The target was the FAD assembly factor SdhE from Piscirickettsiaceae.

Target sequence: MQIPDSSLSPFDIWRKRTLFACKRGNIETELLLLAFIQQLNPITNDQQRLIDAFLNENEQDLFHWLIKPIKSPRLAHHSQAPQNYHGLISEIQQVYLKIQ

Starting nanobody (VHH), numbered sequentially along the chain: EVKLVESGGGLVQPGGSLRLSCAASGSISSFLAIGWYRQTPGKQRDLVADIRGGVMINYGDSVKGRFTISRDNTKNTVYLQMNSLKPEDTAVYYCYGISVGFIRYWGQGTQVTVSS

The two are predicted to dock like this:
Amino acid sequence: MQIPDSSLSPFDIWRKRTLFACKRGNIETELLLLAFIQQLNPITNDQQRLIDAFLNENEQDLFHWLIKPIKSPRLAHHSQAPQNYHGLISEIQQVYLKIQ
Amino acid sequence: EVKLVESGGGLVQPGGSLRLSCAASGSISSFLAIGWYRQTPGKQRDLVADIRGGVMINYGDSVKGRFTISRDNTKNTVYLQMNSLKPEDTAVYYCYGISVGFIRYWGQGTQVTVSS
Repeated sequence: MQIPDSSLSPFDIWRKRTLFACKRGNIETELLLLAFIQQLNPITNDQQRLIDAFLNENEQDLFHWLIKPIKSPRLAHHSQAPQNYHGLISEIQQVYLKIQ
Repeated sequence: EVKLVESGGGLVQPGGSLRLSCAASGSISSFLAIGWYRQTPGKQRDLVADIRGGVMINYGDSVKGRFTISRDNTKNTVYLQMNSLKPEDTAVYYCYGISVGFIRYWGQGTQVTVSS
């Protein structure tokens, strides 16, 4: 077993910071976001910026986009989310389905 | 059914230490969050410490620097090391977890009393 290089990749640095950025008042939203970020494979800088912007959205919007559709599927739709987040929202929700 | 069982509570003098244990009947790696709350009579339960997403450790302000949460996956146990105990740490300490599906679990609690 080789000792890993002590330097962190730019992605690893971004991921560590982003895990802290997942903290918020709604714990279900926080836990889902943590699970998503923790299992994420390296992504492009553009994708990182999209996630950064998403995490800066207000907590009520994030709850309605991410959590409410899981808990109340009949009310689930993406009409309120900006279109550029639709793919990201789907990926995050798939992490929830996978951990069930 | 997952069950959380606390142990290690007791009477200790100010400045003393205790280590609480929380044994889970299922795998603790399946918990999205696991940790400790405490409650004094007439008050709501307050966060003491938890581990979220397996990696994010949070402490209540009044215990930061004095208490340490840790886990041992091979023993399916979460620990709370409490150092420099103060009378205001007197409370019932509850193990608490959120599992997949956002199901919430509470232990029965263990009494910690810090008194001369």

All structures and binding effects described here were computed, not measured, and each outcome reflects how a structure prediction model judged the interface.

## Round 1: A33V

A33V, in CDR1, was predicted to impair binding severely. The binder's Ala33 had rested against Leu31 on a target helix, but with valine the model could not place the nanobody reliably. Valine branches right next to the backbone, which may be awkward in a close fit. The starting design remained the parent.

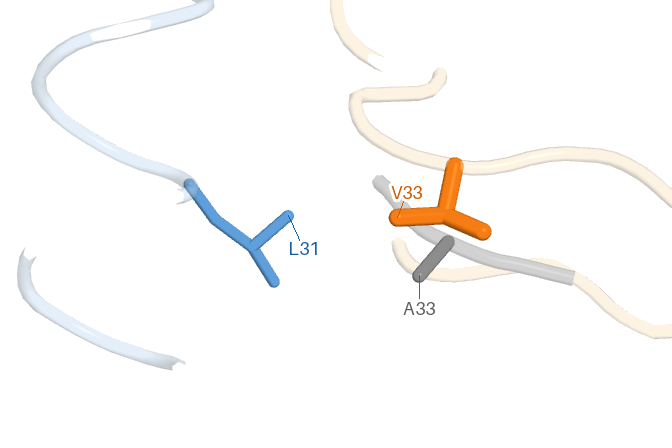
A33V beside target Leu31, with the old side chain in gray, the new one in orange and target residues in blue. Each close-up shows one of several predicted models, with close polar atoms joined by dashes; a bond that most other predictions lack is treated as absent in the text.

## Round 2: L32S/G101A

Pairing L32S in CDR1 with G101A in CDR3 left predicted binding about the same. Serine still touched target Leu31, as leucine had, while Ala101 grazed target Tyr96 and Gln100, where glycine had grazed only Tyr96. A large hydrophobic side chain did not seem essential at binder position 32. Neither edit was kept.

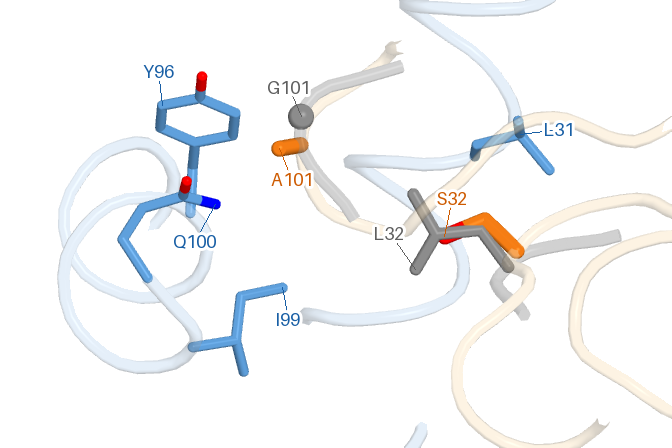
L32S/G101A with target Leu31, Tyr96, Ile99 and Gln100.

## Round 3: F102I

The CDR3 edit F102I was far inferior by the score and was dropped. The binder's Phe102 had lain against target Glu28 and Tyr96, and the variant had no dependable binding mode. Isoleucine is also hydrophobic, so the loss suggests that this site needs the flat shape or reach of the ring.

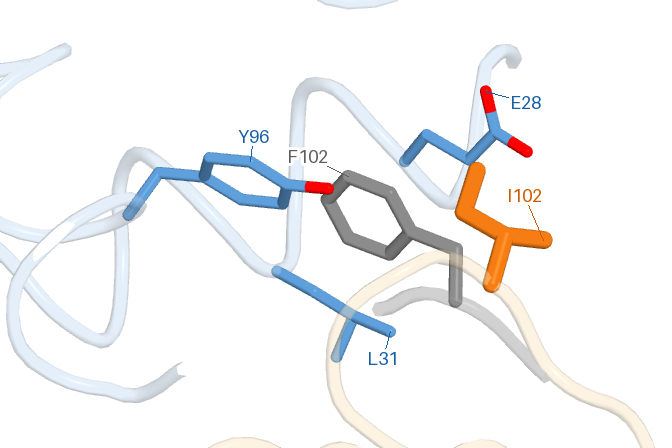
F102I laid onto the parent's pose, with target Glu28, Leu31 and Tyr96.

## Round 4: I98Y/F102Y

With two tyrosines in CDR3, I98Y/F102Y, the predicted effect was strongly negative. Ile98 had contacted target Ile27 and Leu31, and Phe102 had met Glu28 and Tyr96. The variant's placement was too uncertain to read new contacts. Extra bulk at 98 or a poorly accommodated hydroxyl at 102 could be responsible, and both edits were discarded.

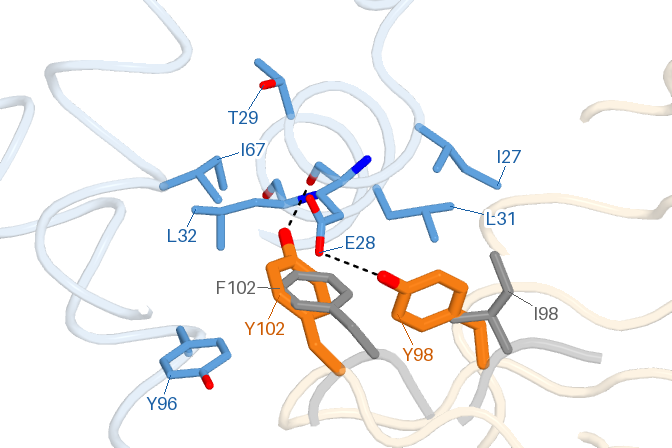
I98Y/F102Y with target residues including Ile27, Glu28, Leu31 and Tyr96.

## Round 5: R52W/G101S

R52W in CDR2, together with G101S in CDR3, was predicted to bind much worse. The binder's Arg52 had formed a salt bridge with target Glu30 and leaned on Ile27 and Leu31, whereas Gly101 only brushed Tyr96. No reliable complex emerged, and the parent stayed. Tryptophan cannot pair with a negative charge as arginine does, making it the likelier cause, though it was not tested alone.

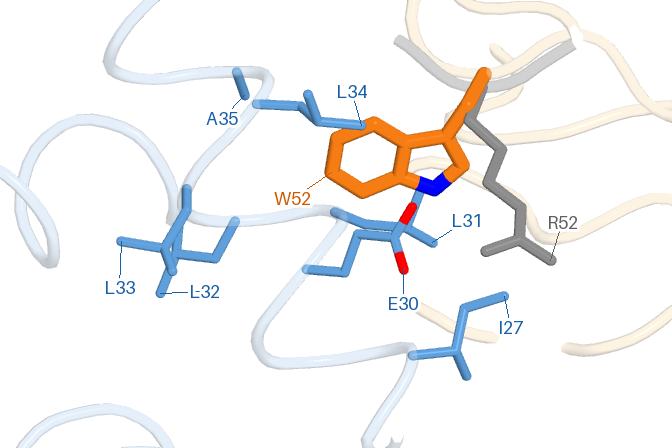
R52W laid onto the parent's pose, with target residues including Ile27, Glu30 and Leu31.

## Round 6: N58Y

N58Y, in CDR2, made no appreciable difference to predicted binding. Asn58 had hydrogen-bonded to Lys23 in a target loop, and tyrosine lay against that lysine instead. Either the two interactions were worth about the same or neither mattered much. The edit was not carried forward.

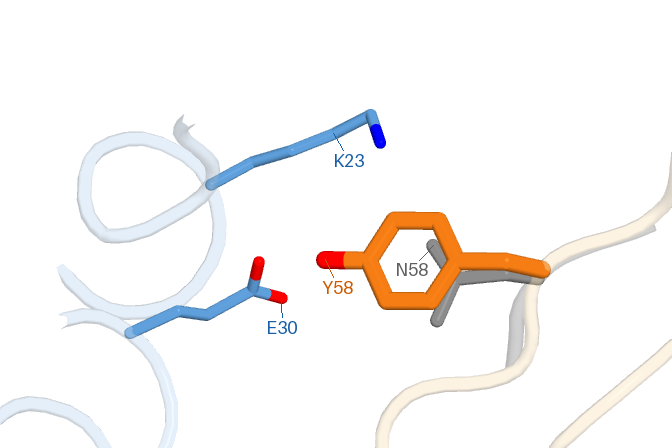
N58Y near target Lys23 and Glu30.

## Round 7: A33V/G53W

Combining A33V in CDR1 with G53W in CDR2 gave a design far inferior by the score. In the parent, Ala33 touched target Leu31, and Gly53 made only slight contact with Leu31 and Leu34. The model found no convincing placement for the variant, which was set aside. Because A33V had done this alone, the round said little about tryptophan at 53.

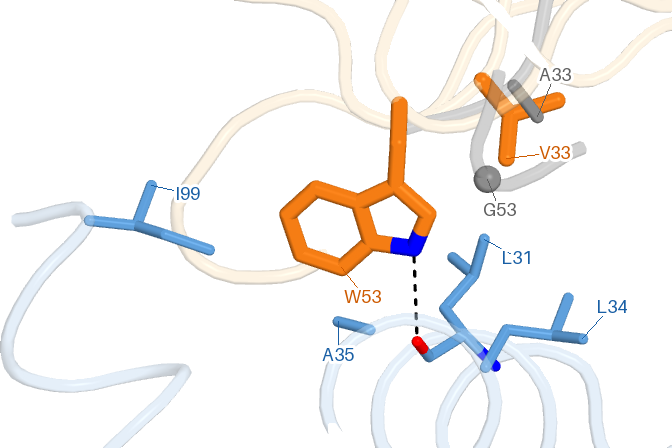
A33V/G53W with target Leu31, Leu34, Ala35 and Ile99.

## Round 8: V100Y/R104Y

The CDR3 pair V100Y/R104Y was predicted to improve binding, and this design became the parent. Tyr100 kept valine's contact with target Ile99, while Tyr104 replaced arginine's salt bridge to target Glu28 with a hydrogen bond. Tyrosine offers both a broad surface and a hydrogen-bond donor, which may suit these mixed polar and nonpolar surroundings. This round could not divide the credit between the two edits.

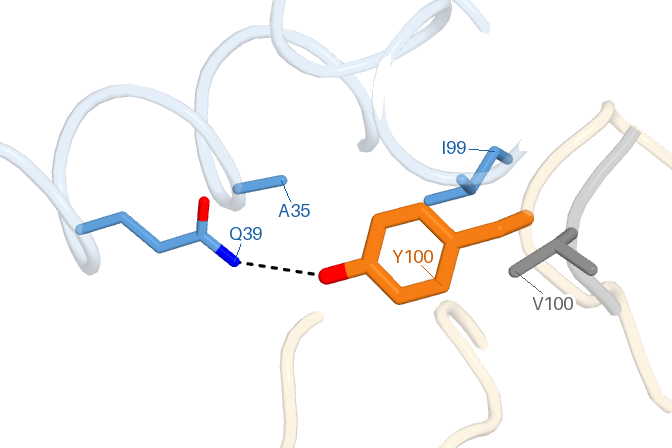
V100Y with target Ala35, Gln39 and Ile99.

## Round 9: G53V

For G53V in CDR2, the predicted effect was positive. In the current parent, Gly53 made a backbone hydrogen bond to target Gln38. Valine instead nestled against Leu34, Ala35 and Gln38, probably covering helix surface that glycine had left unused. The design gained even though the binder's Tyr100 lost its contact with target Ile99, and Val53 joined the parent.

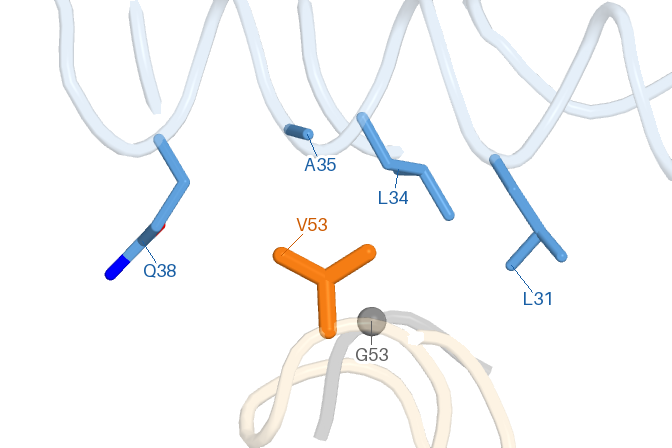
G53V with target Leu31, Leu34, Ala35 and Gln38.

## Round 10: L32R

L32R, in CDR1, was predicted to bind worse and was not kept. Arginine touched target Leu31 just as leucine had, and the binder's Tyr100 regained target Ile99, so the contacts did not explain the decline. Since polar serine had been tolerated here in an earlier pair, arginine's charge or length near a hydrophobic patch is a possible reason.

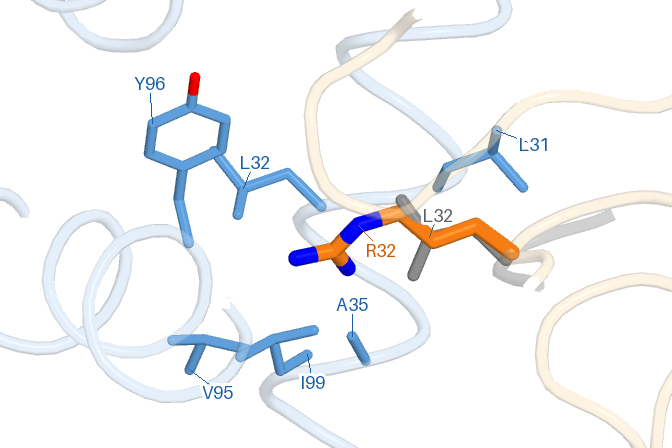
L32R with target residues including Leu31, Leu32, Ala35 and Ile99.

## Round 11: A33M/M56L

A33M in CDR1 with M56L in CDR2 was superior by the score, and both edits entered the parent. Met33 maintained alanine's contact with target Leu31. Leu56 touched only target Leu34, where methionine had also reached Phe20 and Lys23. The binder's Arg52 traded its packing against target Ile27 and Glu30 for contact with Leu34, while keeping its salt bridge.

The gain may reflect a snugger fit around the target's two leucines, but neither edit was isolated. Methionine's acceptance at 33 suggested that valine's trouble had been shape more than size.

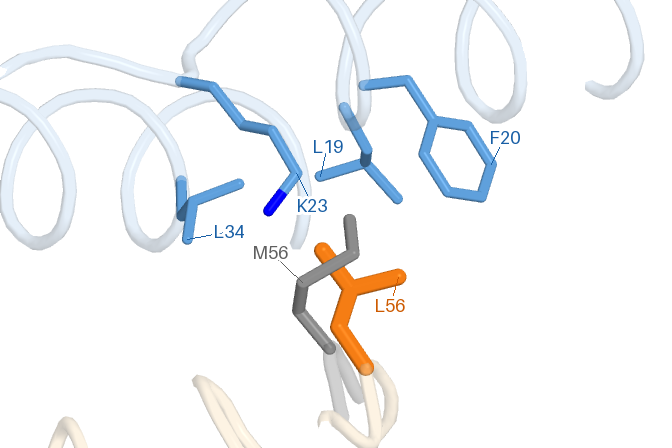
M56L with target Leu19, Phe20, Lys23 and Leu34.

## Round 12: I98H/Y100K

Two CDR3 edits, I98H/Y100K, were predicted to impair binding greatly. His98 held on to target Leu31 but lost isoleucine's contact with Ile27. Tyr100 had been lying against target Val95 and Lys98, whereas Lys100 met Tyr96 and Leu97 and hydrogen-bonded to the backbone of Leu97 and Ile99. Those new bonds did not rescue the pair, perhaps because both edits gave up nonpolar surface. The parent was unchanged.

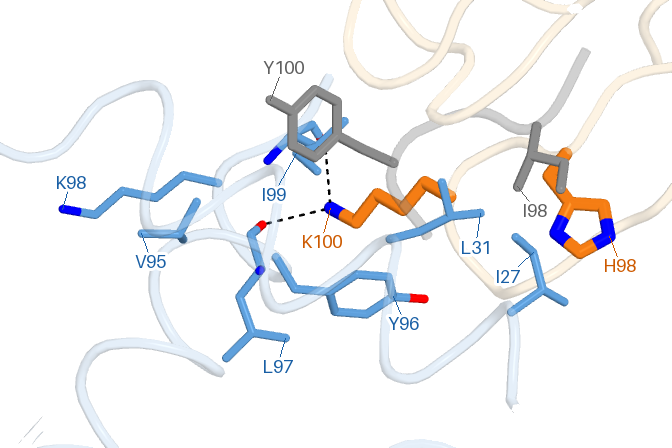
I98H/Y100K with target Ile27, Leu31 and the stretch from Val95 to Ile99.

## Round 13: M33L

Predicted binding was essentially level after M33L in CDR1. Leucine preserved the contact with target Leu31 and added one with Ile27, to no evident benefit. Like methionine, and unlike valine, it has no branch at its first side-chain carbon, which fits the idea that this position dislikes bulk near the backbone. Met33 was retained.

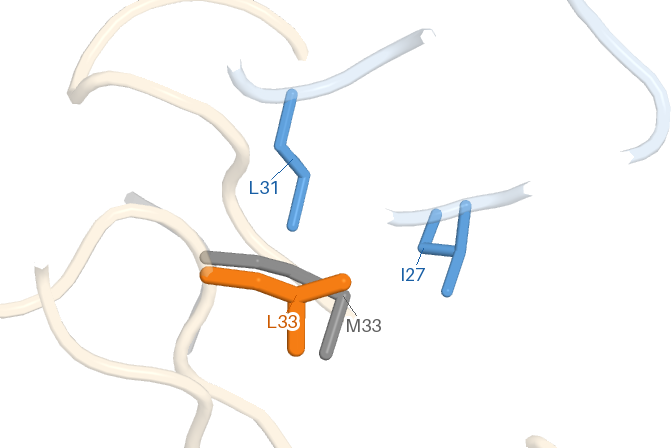
M33L with target Ile27 and Leu31.

## Round 14: R52P/F102L

R52P in CDR2 plus F102L in CDR3 had a strongly negative predicted effect, and both were rejected. Arg52 had supplied the salt bridge to target Glu30 and contacts with Leu31 and Leu34, while Phe102 had touched Glu28, Ile67 and Tyr96. The variant could not be positioned with any certainty. Proline removes the charge and constrains the backbone, and leucine removes the ring, so either could have been enough.

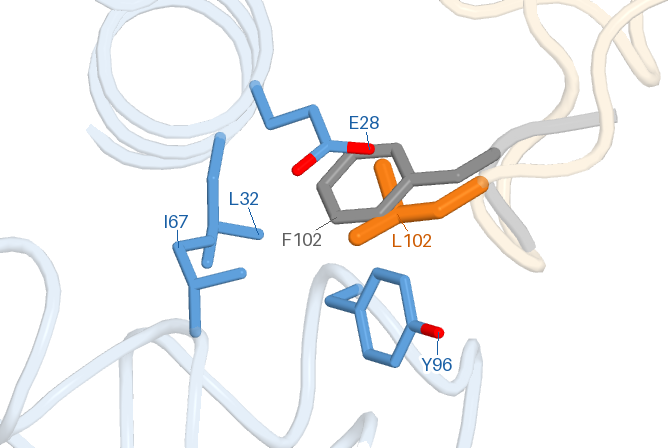
F102L with target Glu28, Leu32, Ile67 and Tyr96.

## Round 15: I98V/Y104R

The CDR3 combination I98V/Y104R was inferior by the score and was not adopted. The shorter Val98 reached target Leu31 but no longer Ile27. Arg104 restored the salt bridge to target Glu28, at the cost of tyrosine's hydrogen bond and packing against that residue. Either loss might explain the result, and the recovered charge pair did not offset it.

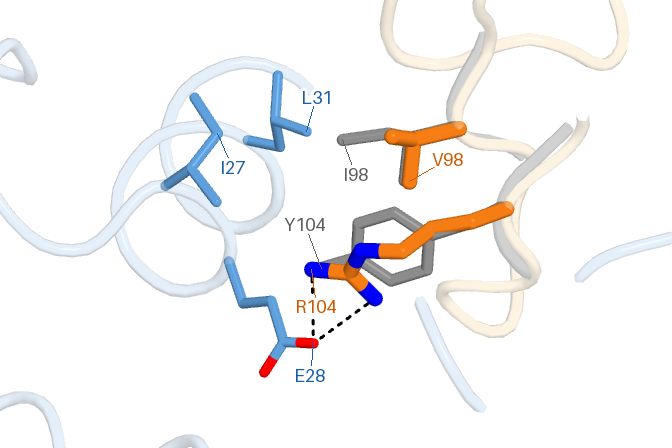
I98V/Y104R with target Ile27, Glu28 and Leu31.

## Round 16: L32I/F102M

L32I in CDR1 with F102M in CDR3 was predicted to bind far worse, so the parent stood. Ile32 added target Ala35 to the existing Leu31 contact. Met102 kept target Glu28 and Tyr96 but touched the target's Leu32 instead of Ile67, and the binder's Ile98 lost target Ile27. Given round 3, losing the ring is the more plausible cause, although the two edits were not separated.

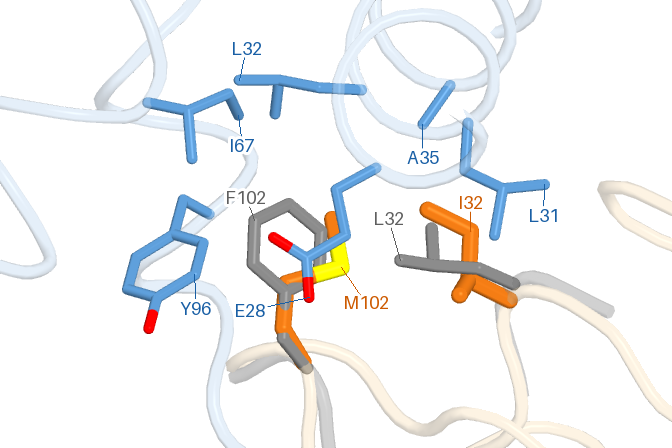
L32I/F102M with target residues including Glu28, Leu31, Ile67 and Tyr96.

## What this target wants

The best design came from round 11. It carried A33M/G53V/M56L/V100Y/R104Y, had a confidently modelled interface and was predicted to bind far better than the start.

Final sequence: EVKLVESGGGLVQPGGSLRLSCAASGSISSFLMIGWYRQTPGKQRDLVADIRVGVLINYGDSVKGRFTISRDNTKNTVYLQMNSLKPEDTAVYYCYGISYGFIYYWGQGTQVTVSS

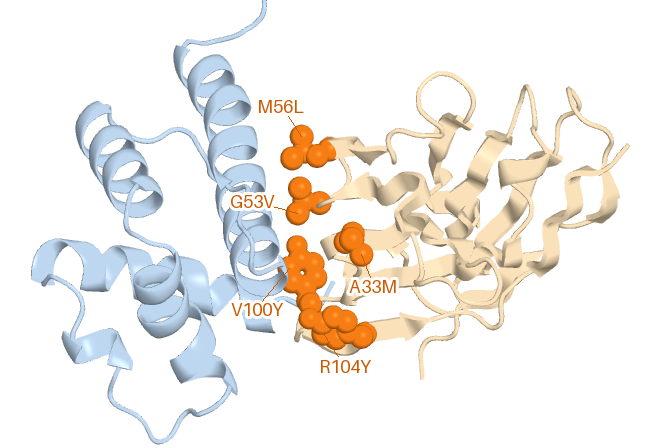
The final complex, with the target in pale blue, the binder in pale orange and side chains that differ from the start as orange spheres.

The predictions favor hydrophobic cover for the target helix bearing Ile27, Leu31, Leu34 and Ala35. On the binder, that means methionine or leucine at 33, valine at 53, leucine at 56 (tested only alongside Met33) and isoleucine at 98. Every variant in which position 98 lost touch with target Ile27 scored worse, though each carried two edits.

They also favor keeping the binder's Arg52 opposite target Glu30, and Phe102 against target Glu28, Ile67 and Tyr96. Every design that replaced either fell sharply, with the cleanest evidence at 102. Tyrosines at 100 and 104 were favored as a pair, the first lying against target Val95 and Lys98 and the second hydrogen-bonding to Glu28. Binder position 58 looked more permissive.

The predictions argue against valine at 33, arginine at 32, isoleucine at 102 and, less directly, other replacements for that phenylalanine or polar side chains at 98 and 100. Extra contacts alone did not guarantee a gain, and side chains whose shape suited the surface appeared to matter more.